# Replacements in a minibinder against an LprI-like protein

The target was the lysozyme inhibitor LprI-like N-terminal domain-containing protein from an unclassified Lysobacter.

Target sequence: MKLEPIWLLGLLLIAGRASAETAQAPTDQDVLRACAKEAHGSADPIGHNMRCLREARERIQRQLDDTYYRLNRNLPPAQREKLVASQVAWSRYYDAQTELTMARLQDMDSVTEYLRIRMMSFRLDELNAQNLITQLGSEGRK

Starting binder sequence: SDEEARELLPILERLADHYADRAPDLAANARRAYDRLAREPNPDTIDVGLFVAEYILDSVPGDDDDTLDREDIERALDSIEAESEARRRA

Computed backbone of the complex, before any changes:
Amino acid sequence: MKLEPIWLLGLLLIAGRASAETAQAPTDQDVLRACAKEAHGSADPIGHNMRCLREARERIQRQLDDTYYRLNRNLPPAQREKLVASQVAWSRYYDAQTELTMARLQDMDSVTEYLRIRMMSFRLDELNAQNLITQLGSEGRK
Amino acid sequence: SDEEARELLPILERLADHYADRAPDLAANARRAYDRLAREPNPDTIDVGLFVAEYILDSVPGDDDDTLDREDIERALDSIEAESEARRRA
Repeated sequence: MKLEPIWLLGLLLIAGRASAETAQAPTDQDVLRACAKEAHGSADPIGHNMRCLREARERIQRQLDDTYYRLNRNLPPAQREKLVASQVAWSRYYDAQTELTMARLQDMDSVTEYLRIRMMSFRLDELNAQNLITQLGSEGRK
Repeated sequence: SDEEARELLPILERLADHYADRAPDLAANARRAYDRLAREPNPDTIDVGLFVAEYILDSVPGDDDDTLDREDIERALDSIEAESEARRRA
């Protein structure tokens, strides 16, 4: 069981490079803690936490869409076709897994939203790894 | 199993009570997991309860001033998980 405590809460502060900030997404655990902290002391902590998590999921969705678009644009046509197939398969997996999670967790919407963020964070890492392949290949050609 | 439920229910209750003021959403999740497990103890409600307990501990990292004995809870959860895994193999 990998239930180790999170050792850093401040890693999300990469705001000083907004225009150059393209690769780093906050971890799912960082989002979870930030939302819980914001909700504490509010007039409606449960509602606030849910809104905070929903907004975080929407932000990571935009990052995922942007990363996919850049990768798609930079690949040759045959590789682009494979990327499209990969993304379609992931979207189907994401929808099916969300349905399973909702059936199991029912009234725990914030936990469901967290697990959706976790799936998106992992997918974003996978797409960023594809961009890294491109970067390393370009650096190797002289 | 009834043994795993008897061990897990007090943990969920402790988490719900501890976070009731500090993190009401987390406490509500613990309460929901508790109620389901108490009402219908089975492998699924045990798995959900274990997951919710871990989720709460991950949501609020402890420190030395925390009155919740996180190490004790983590050991208890690990024990229940090991029991559950062993039972599934039998």

Nothing was measured at the bench; all structures and effects on binding were predicted by a model.

## Mutant 1: N29E + E81Q

In the starting binder, the first reference, N29 in helix 2 lay against target M108 and V111 and hydrogen-bonded to S110. Binder E81, in helix 4, had no stable target contact. Following N29E + E81Q, predicted affinity decreased, and the reference stood. No reliable complex emerged. The longer, charged side chain at 29 may have fitted less well, although it was not tested alone.

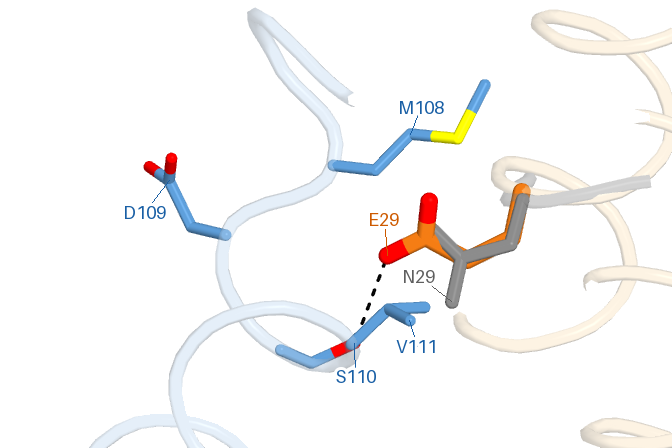
N29E near target M108, S110 and V111, with the old side chain gray, the new one orange and target residues blue. Each close-up shows one of several predicted models, with close polar atoms joined by dashes; the text goes by what most predictions agree on, which may be fewer bonds.

## Mutant 2: D25F + R32K

In binder helix 2, D25 touched target I46 and hydrogen-bonded to N49 and S110. Binder R32 rested on target D107 and M108, bonding to the D107 backbone. Under D25F + R32K, the modelled interface became stronger, and this mutant became the reference. F25 spread across target A36, A39, P45, I46 and N49, while K32 preserved the arginine's contacts. Covering a mostly nonpolar patch with an aromatic ring plausibly helped, but the two replacements were not separated.

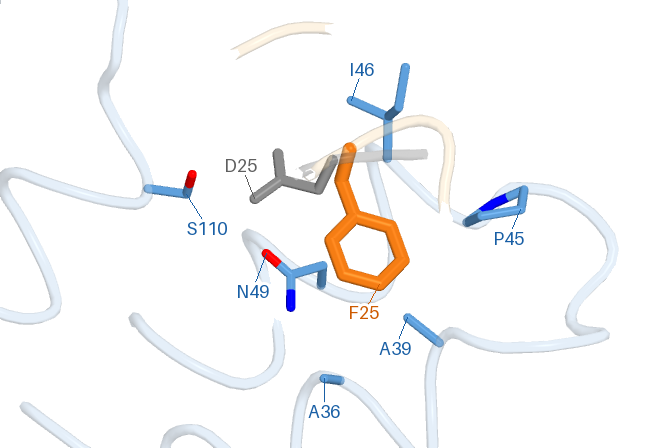
D25F among target A36, A39, P45, I46, N49 and S110.

## Mutant 3: F25R + D44K

Binder F25 covered the patch around target I46, and D44 in binder helix 3 formed a salt bridge with target R104. As a result of F25R + D44K, predicted affinity fell sharply, and both replacements were dropped. The binding position became uncertain. Arginine probably suited the nonpolar patch poorly, and lysine would face a like charge in R104.

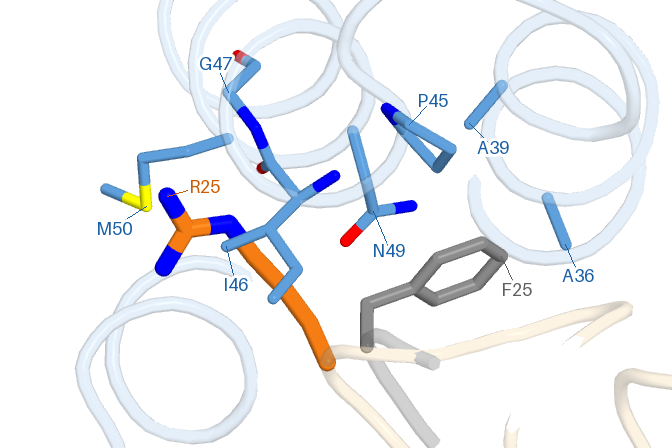
F25R, laid onto the reference pose, near target A36, P45, I46 and N49.

## Mutant 4: F25V + A33M + F51L

In the binder, F25 lay over target P45 and I46, A33 in helix 2 grazed target M108, and F51 in helix 3 met target V111 and L115. The combined change seemed to hurt predicted binding badly and was discarded. The model could not place this binder reliably. Exchanging two rings for smaller side chains may have left gaps, and methionine may have crowded M108.

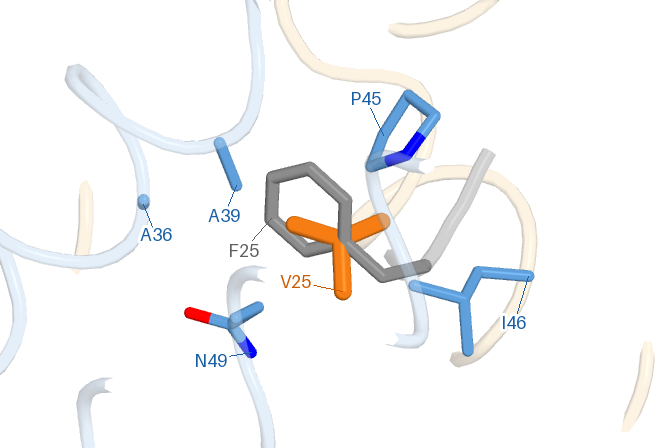
F25V beside target A36, A39, P45, I46 and N49.

## Mutant 5: F25N + P61W

Binder F25 spanned the surface between target A36 and N49, while the binder's loop residue P61 leaned on target R33. The F25N + P61W mutant lost predicted affinity and was not kept. N25 reached only target I46 and N49, and W61 lay against target A36, K37 and H40. Binder A28 picked up target I46 as P24 lost it, and binder S59 gained contact with target L32. The new contacts apparently failed to make up for the missing phenyl ring, although the tryptophan could have carried its own cost.

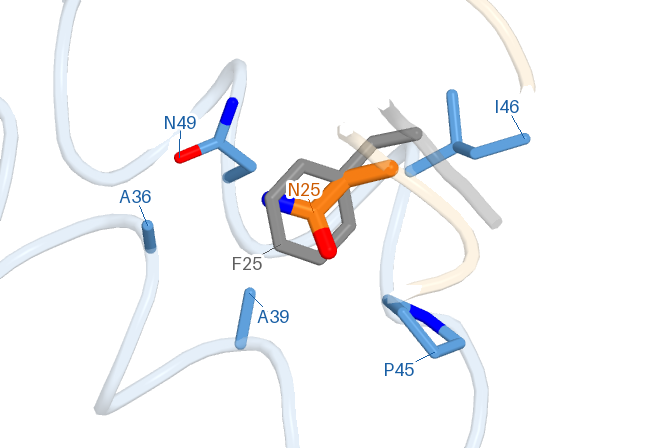
F25N with target A36, A39, P45, I46 and N49.

## Mutant 6: R36P + D44I + P61V

R36 in binder helix 2 hydrogen-bonded to the target R104 backbone and touched Q106. Binder D44 paired with target R104, and P61 met target R33. In predicted binding, the triple mutant was severely impaired, leaving the reference in place. No dependable pose was found. Proline, lacking a backbone NH, probably disturbed the helix, and isoleucine could not form a salt bridge.

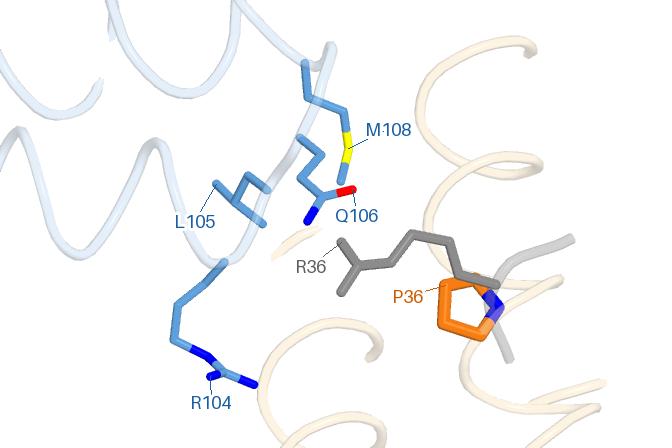
R36P near target R104, L105, Q106 and M108.

## Mutant 7: R36D + S59W + P61E

Binder R36 bonded to the target R104 backbone, S59 in helix 3 brushed target L32, R33 and A36, and P61 rested on target R33. Following these replacements, computed affinity dropped far below that of the reference, and none was retained. The complex was too uncertain to interpret. Crowding by tryptophan and aspartate's low helix propensity were both possible causes.

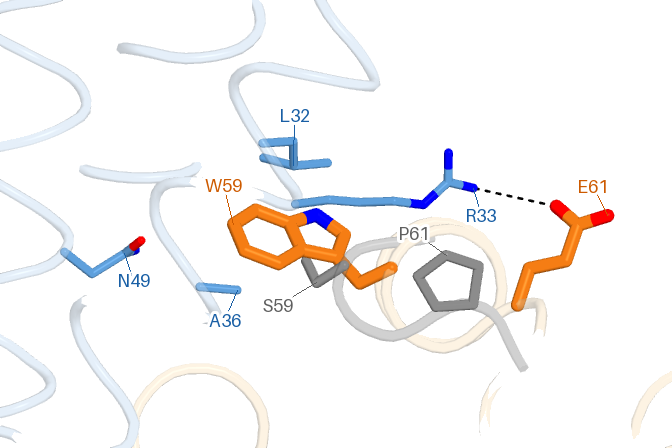
S59W + P61E beside target L32, R33, A36 and N49.

## Mutant 8: R22E + R36Q

The binder's loop residue R22 made a backbone hydrogen bond to target H40, and R36 engaged target Q106 and the R104 backbone. Under R22E + R36Q, the predicted interface was neither clearly stronger nor weaker, so the reference stayed. E22 kept the backbone bond and also settled against H40, while Q36 only skimmed target R104 and M108. Neither arginine appeared essential, unless opposing effects cancelled.

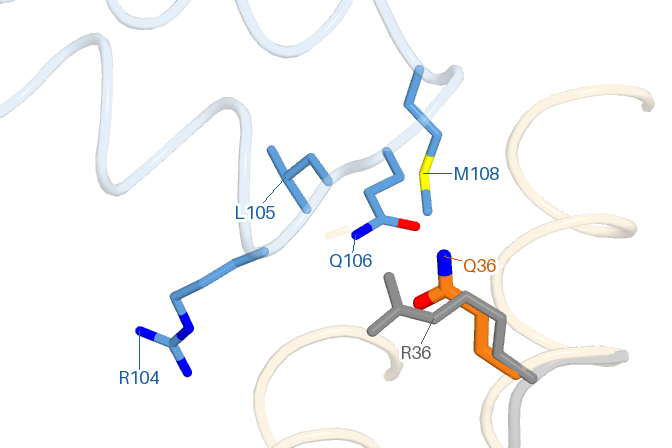
R36Q near target R104, L105, Q106 and M108.

## Mutant 9: D44N + Y55M

In binder helix 3, D44 was salt-bridged to target R104, and Y55 nestled against target L32, V111 and Y114. As a result of D44N + Y55M, expected affinity decreased greatly, and the pair was set aside. No reliable arrangement emerged. Asparagine removed a charge and methionine replaced a broad, rigid ring with a flexible chain, so either could have been responsible.

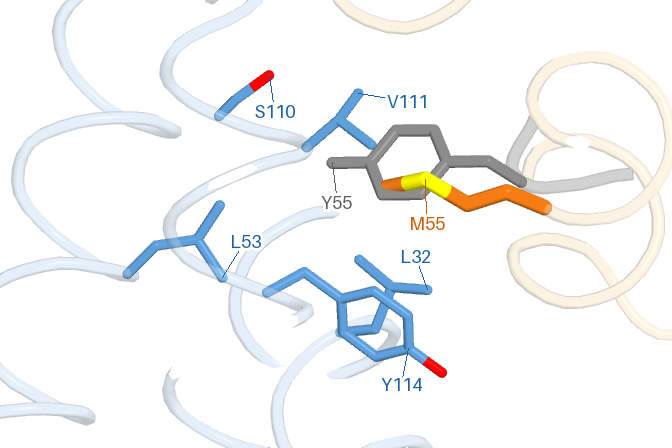
Y55M among target L32, L53, S110, V111 and Y114.

## Mutant 10: F25P + K32R

Binder F25 covered the target's I46 patch, and K32 contacted target D107 and M108. The F25P + K32R change seemed to hurt modelled binding and was not carried forward. Its contacts could not be assigned with confidence. Since arginine at 32 had earlier made the same contacts as lysine, loss of the aromatic ring was the likelier cause.

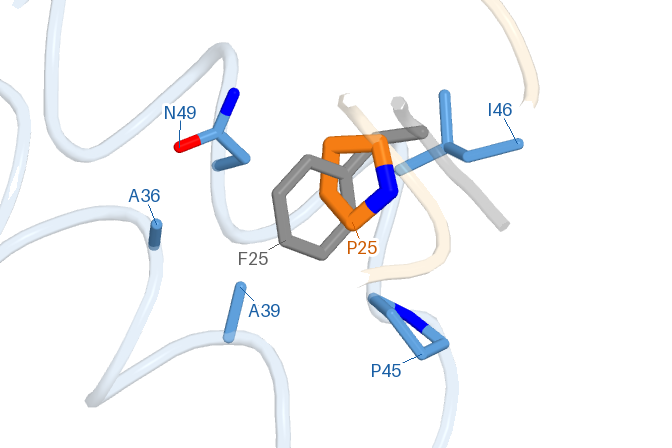
F25P beside target A36, A39, P45, I46 and N49.

## Mutant 11: V48D

V48, in binder helix 3, sat against target L105. The V48D mutant lost much of its predicted affinity, and valine was retained. No trustworthy pose remained, but this single replacement tied the loss to one position. Pressing a carboxylate against leucine would probably strip away its water without supplying a polar partner.

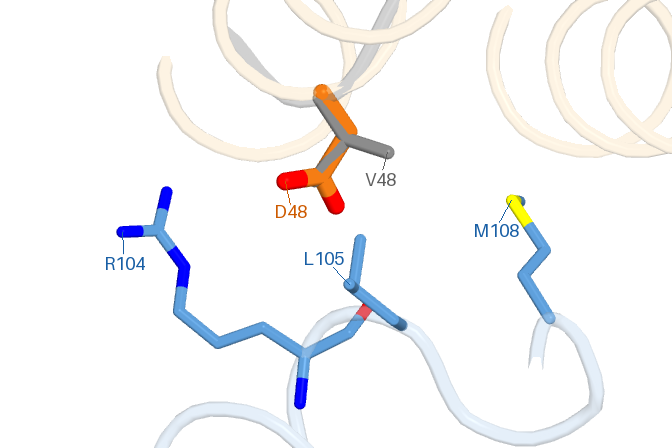
V48D, superimposed on the reference pose, near target R104, L105 and M108.

## Mutant 12: F25E + N29A + K32A

Along binder helix 2, F25 lay on the target's I46 patch, N29 hydrogen-bonded to target S110, and K32 bonded to the target D107 backbone. In predicted binding, this mutant was impaired, and the reference remained. The model gave no clear placement. A charge on the nonpolar patch and the removal of both hydrogen-bonding side chains could each have contributed.

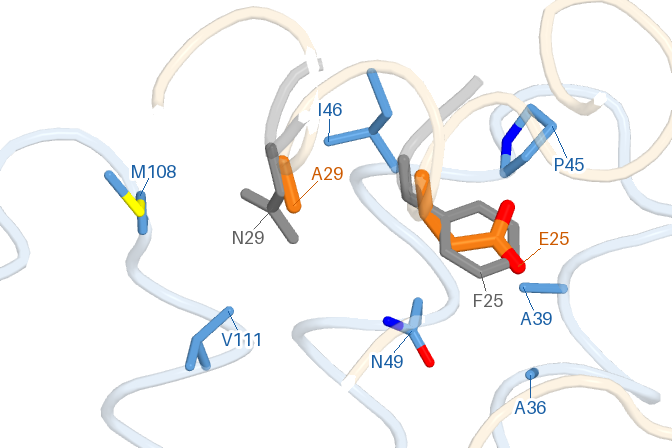
F25E + N29A near target P45, I46, N49, M108 and V111.

## Mutant 13: K32R + Y55N + S59F

Binder K32 met target D107 and M108, Y55 lay against target L32, V111 and Y114, and S59 grazed target L32, R33 and A36. Following the three replacements, predicted affinity decreased steeply relative to the reference, which was kept. The pose was unreliable. As in mutant 9, a large loss accompanied removal of the ring at 55, though bulk at 59 was also suspect, as in mutant 7.

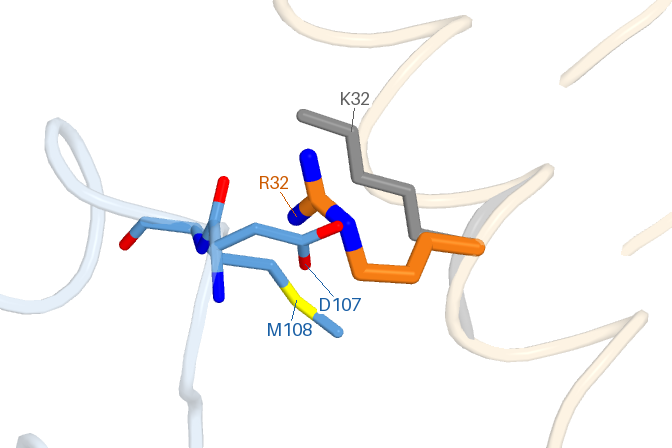
K32R, overlaid on the reference pose, beside target D107 and M108.

## Mutant 14: D58L

D58, in binder helix 3, made a backbone hydrogen bond to target R33. Under D58L, the computed interface became much stronger, and this mutant became the reference. L58 only brushed target Q29, L32, R33 and Y114, while binder N29 gained contact with target V111. These modest contacts did not explain so large a gain. Leucine may have stabilized the helix or been easier than aspartate to shield from water.

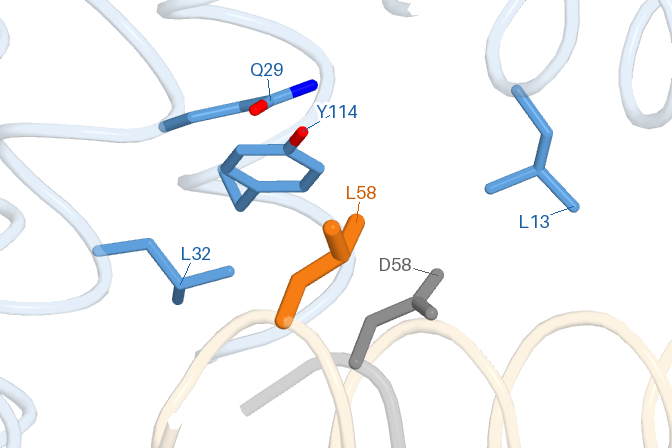
D58L near target L13, Q29, L32 and Y114.

## Mutant 15: F25V + E54D

Binder F25 occupied the target's I46 patch, whereas E54 in helix 3 scarcely reached target R17. As a result of F25V + E54D, predicted affinity fell greatly, and the D58L reference stood. No convincing complex was obtained. Valine again seemed too small for the patch, although both new residues could also have weakened their helices.

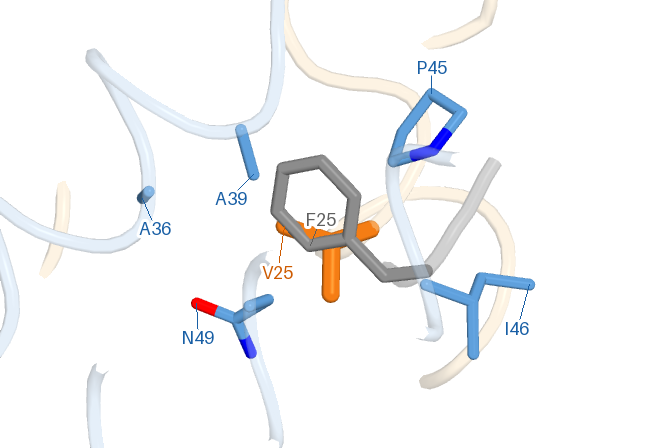
F25V among target A36, A39, P45, I46 and N49.

## Mutant 16: D69G

D69 lay in a binder loop and had no lasting contact with the target. The D69G change seemed to do almost nothing to predicted binding and was not adopted. G69 likewise stayed clear of the target, which probably explained the tolerance.

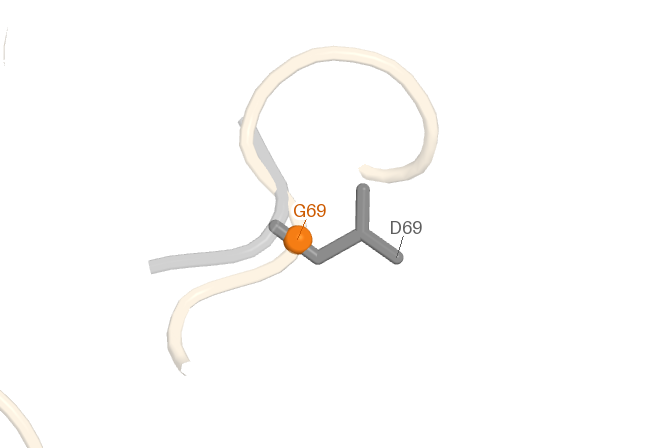
D69G, with no target residue near enough to be drawn.

## Mutant 17: A23Y + A28V + S84A

Binder A23 lay in a loop, A28 in helix 2 and S84 in helix 4, and none touched the target consistently. The triple mutant gained predicted affinity and became the reference. Y23 reached target A36 and H40, while V28 and A84 made no steady contact. The pose shifted, bringing binder R22 against target H40 and moving binder P61 from target R33 to K37. The added aromatic surface offered the simplest explanation, but indirect effects of the other replacements could not be excluded.

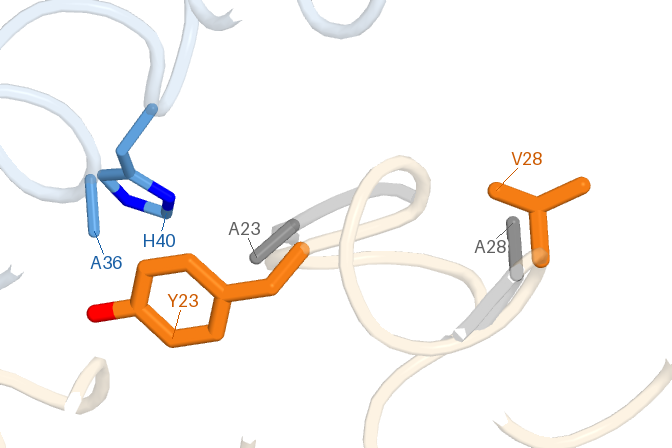
A23Y + A28V with target A36 and H40.

## Mutant 18: N29D + P43D

Binder N29 hydrogen-bonded to target S110 and touched V111, while P43 in binder helix 3 had no stable target contact. In predicted binding, N29D + P43D was essentially unchanged, and the reference was retained. D29 kept both interactions and added target M108, D43 remained unengaged, and binder P61 returned from target K37 to R33. Aspartate, similar in size to asparagine, apparently served the same role.

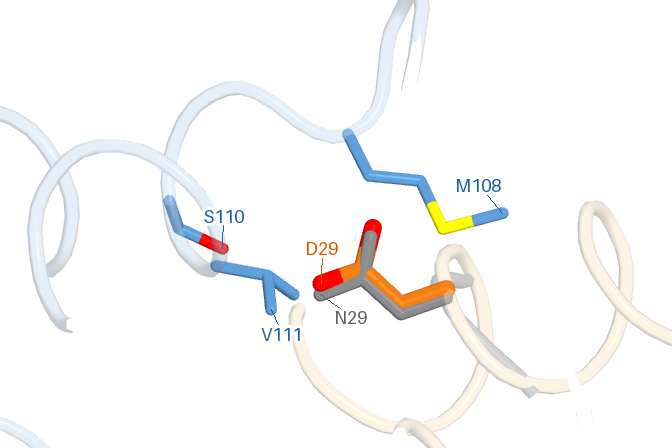
N29D beside target M108, S110 and V111.

## Mutant 19: N29E + D47K + Y55F

Binder N29 contacted target S110 and V111, and D47 in helix 3 formed a salt bridge with target R104. Binder Y55 lay against target L32, V111 and Y114 and hydrogen-bonded to S110. Following these replacements, predicted affinity decreased, and the reference stood. E29 bonded to S110 and touched M108 and V111, but K47 hardly reached R104. F55 kept the ring contacts without the hydrogen bond. The lost salt bridge and hydroxyl were plausible causes, as was N29E, which had also accompanied a decline in mutant 1.

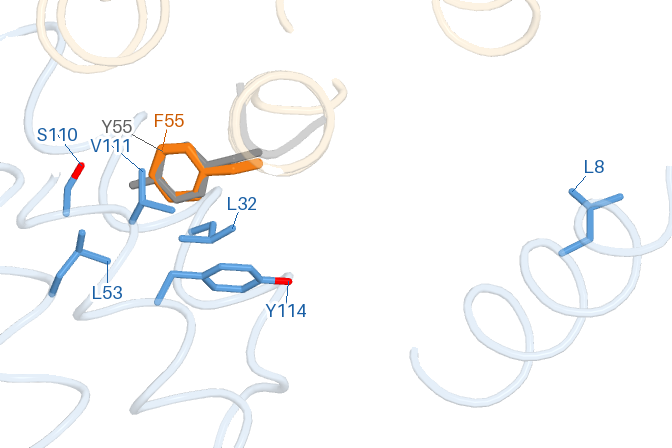
Y55F among target L32, L53, S110, V111 and Y114.

## The design carrying A23Y + D25F + A28V + R32K + D58L + S84A

The best design overall was mutant 17, which inherited the replacements of mutants 2 and 14. It was predicted to bind far better than the starting binder, and its interface was modelled with confidence.

Final binder sequence: SDEEARELLPILERLADHYADRYPFLAVNARKAYDRLAREPNPDTIDVGLFVAEYILLSVPGDDDDTLDREDIERALDSIEAEAEARRRA

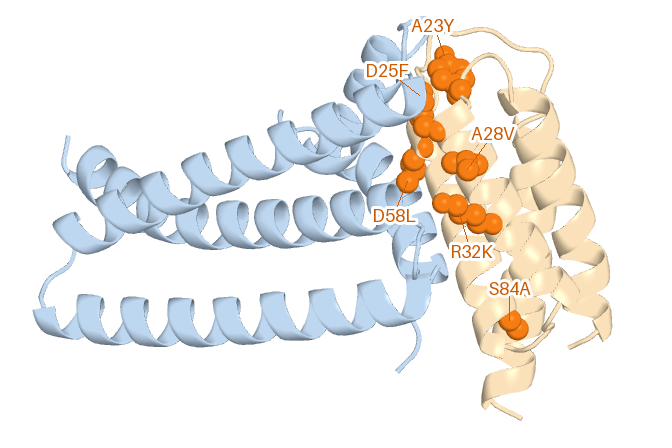
The final complex, with the target pale blue, the binder pale orange and side chains differing from the start as orange spheres.

## What the predictions favored

The predictions favored nonpolar contact over two target regions. In one, binder F25 covered target A36, A39, P45, I46 and N49, flanked by binder P24 and by Y23, which reached target H40. In the other, binder V48, F51, V52 and Y55 covered target L32, L105, M108, V111, Y114 and L115, with aliphatic side chains at 48 and 52 and aromatic ones at 51 and 55. Leucine was strongly preferred to aspartate at binder position 58, where it finally lay against target Q29 and made a backbone hydrogen bond to R33.

Around these regions, the favored designs kept acidic binder residues 44 and 47 facing target R104, a short hydrogen-bonding side chain at 29 for target S110, and lysine at 32 for the target D107 backbone.

The clearest thing to avoid was aspartate at binder position 48. Evidence from combined replacements also argued against removing the rings at 25, 51 or 55, giving up the acids at 44 or 47, or introducing glutamate at 29, proline at 36 or a bulky aromatic residue at 59.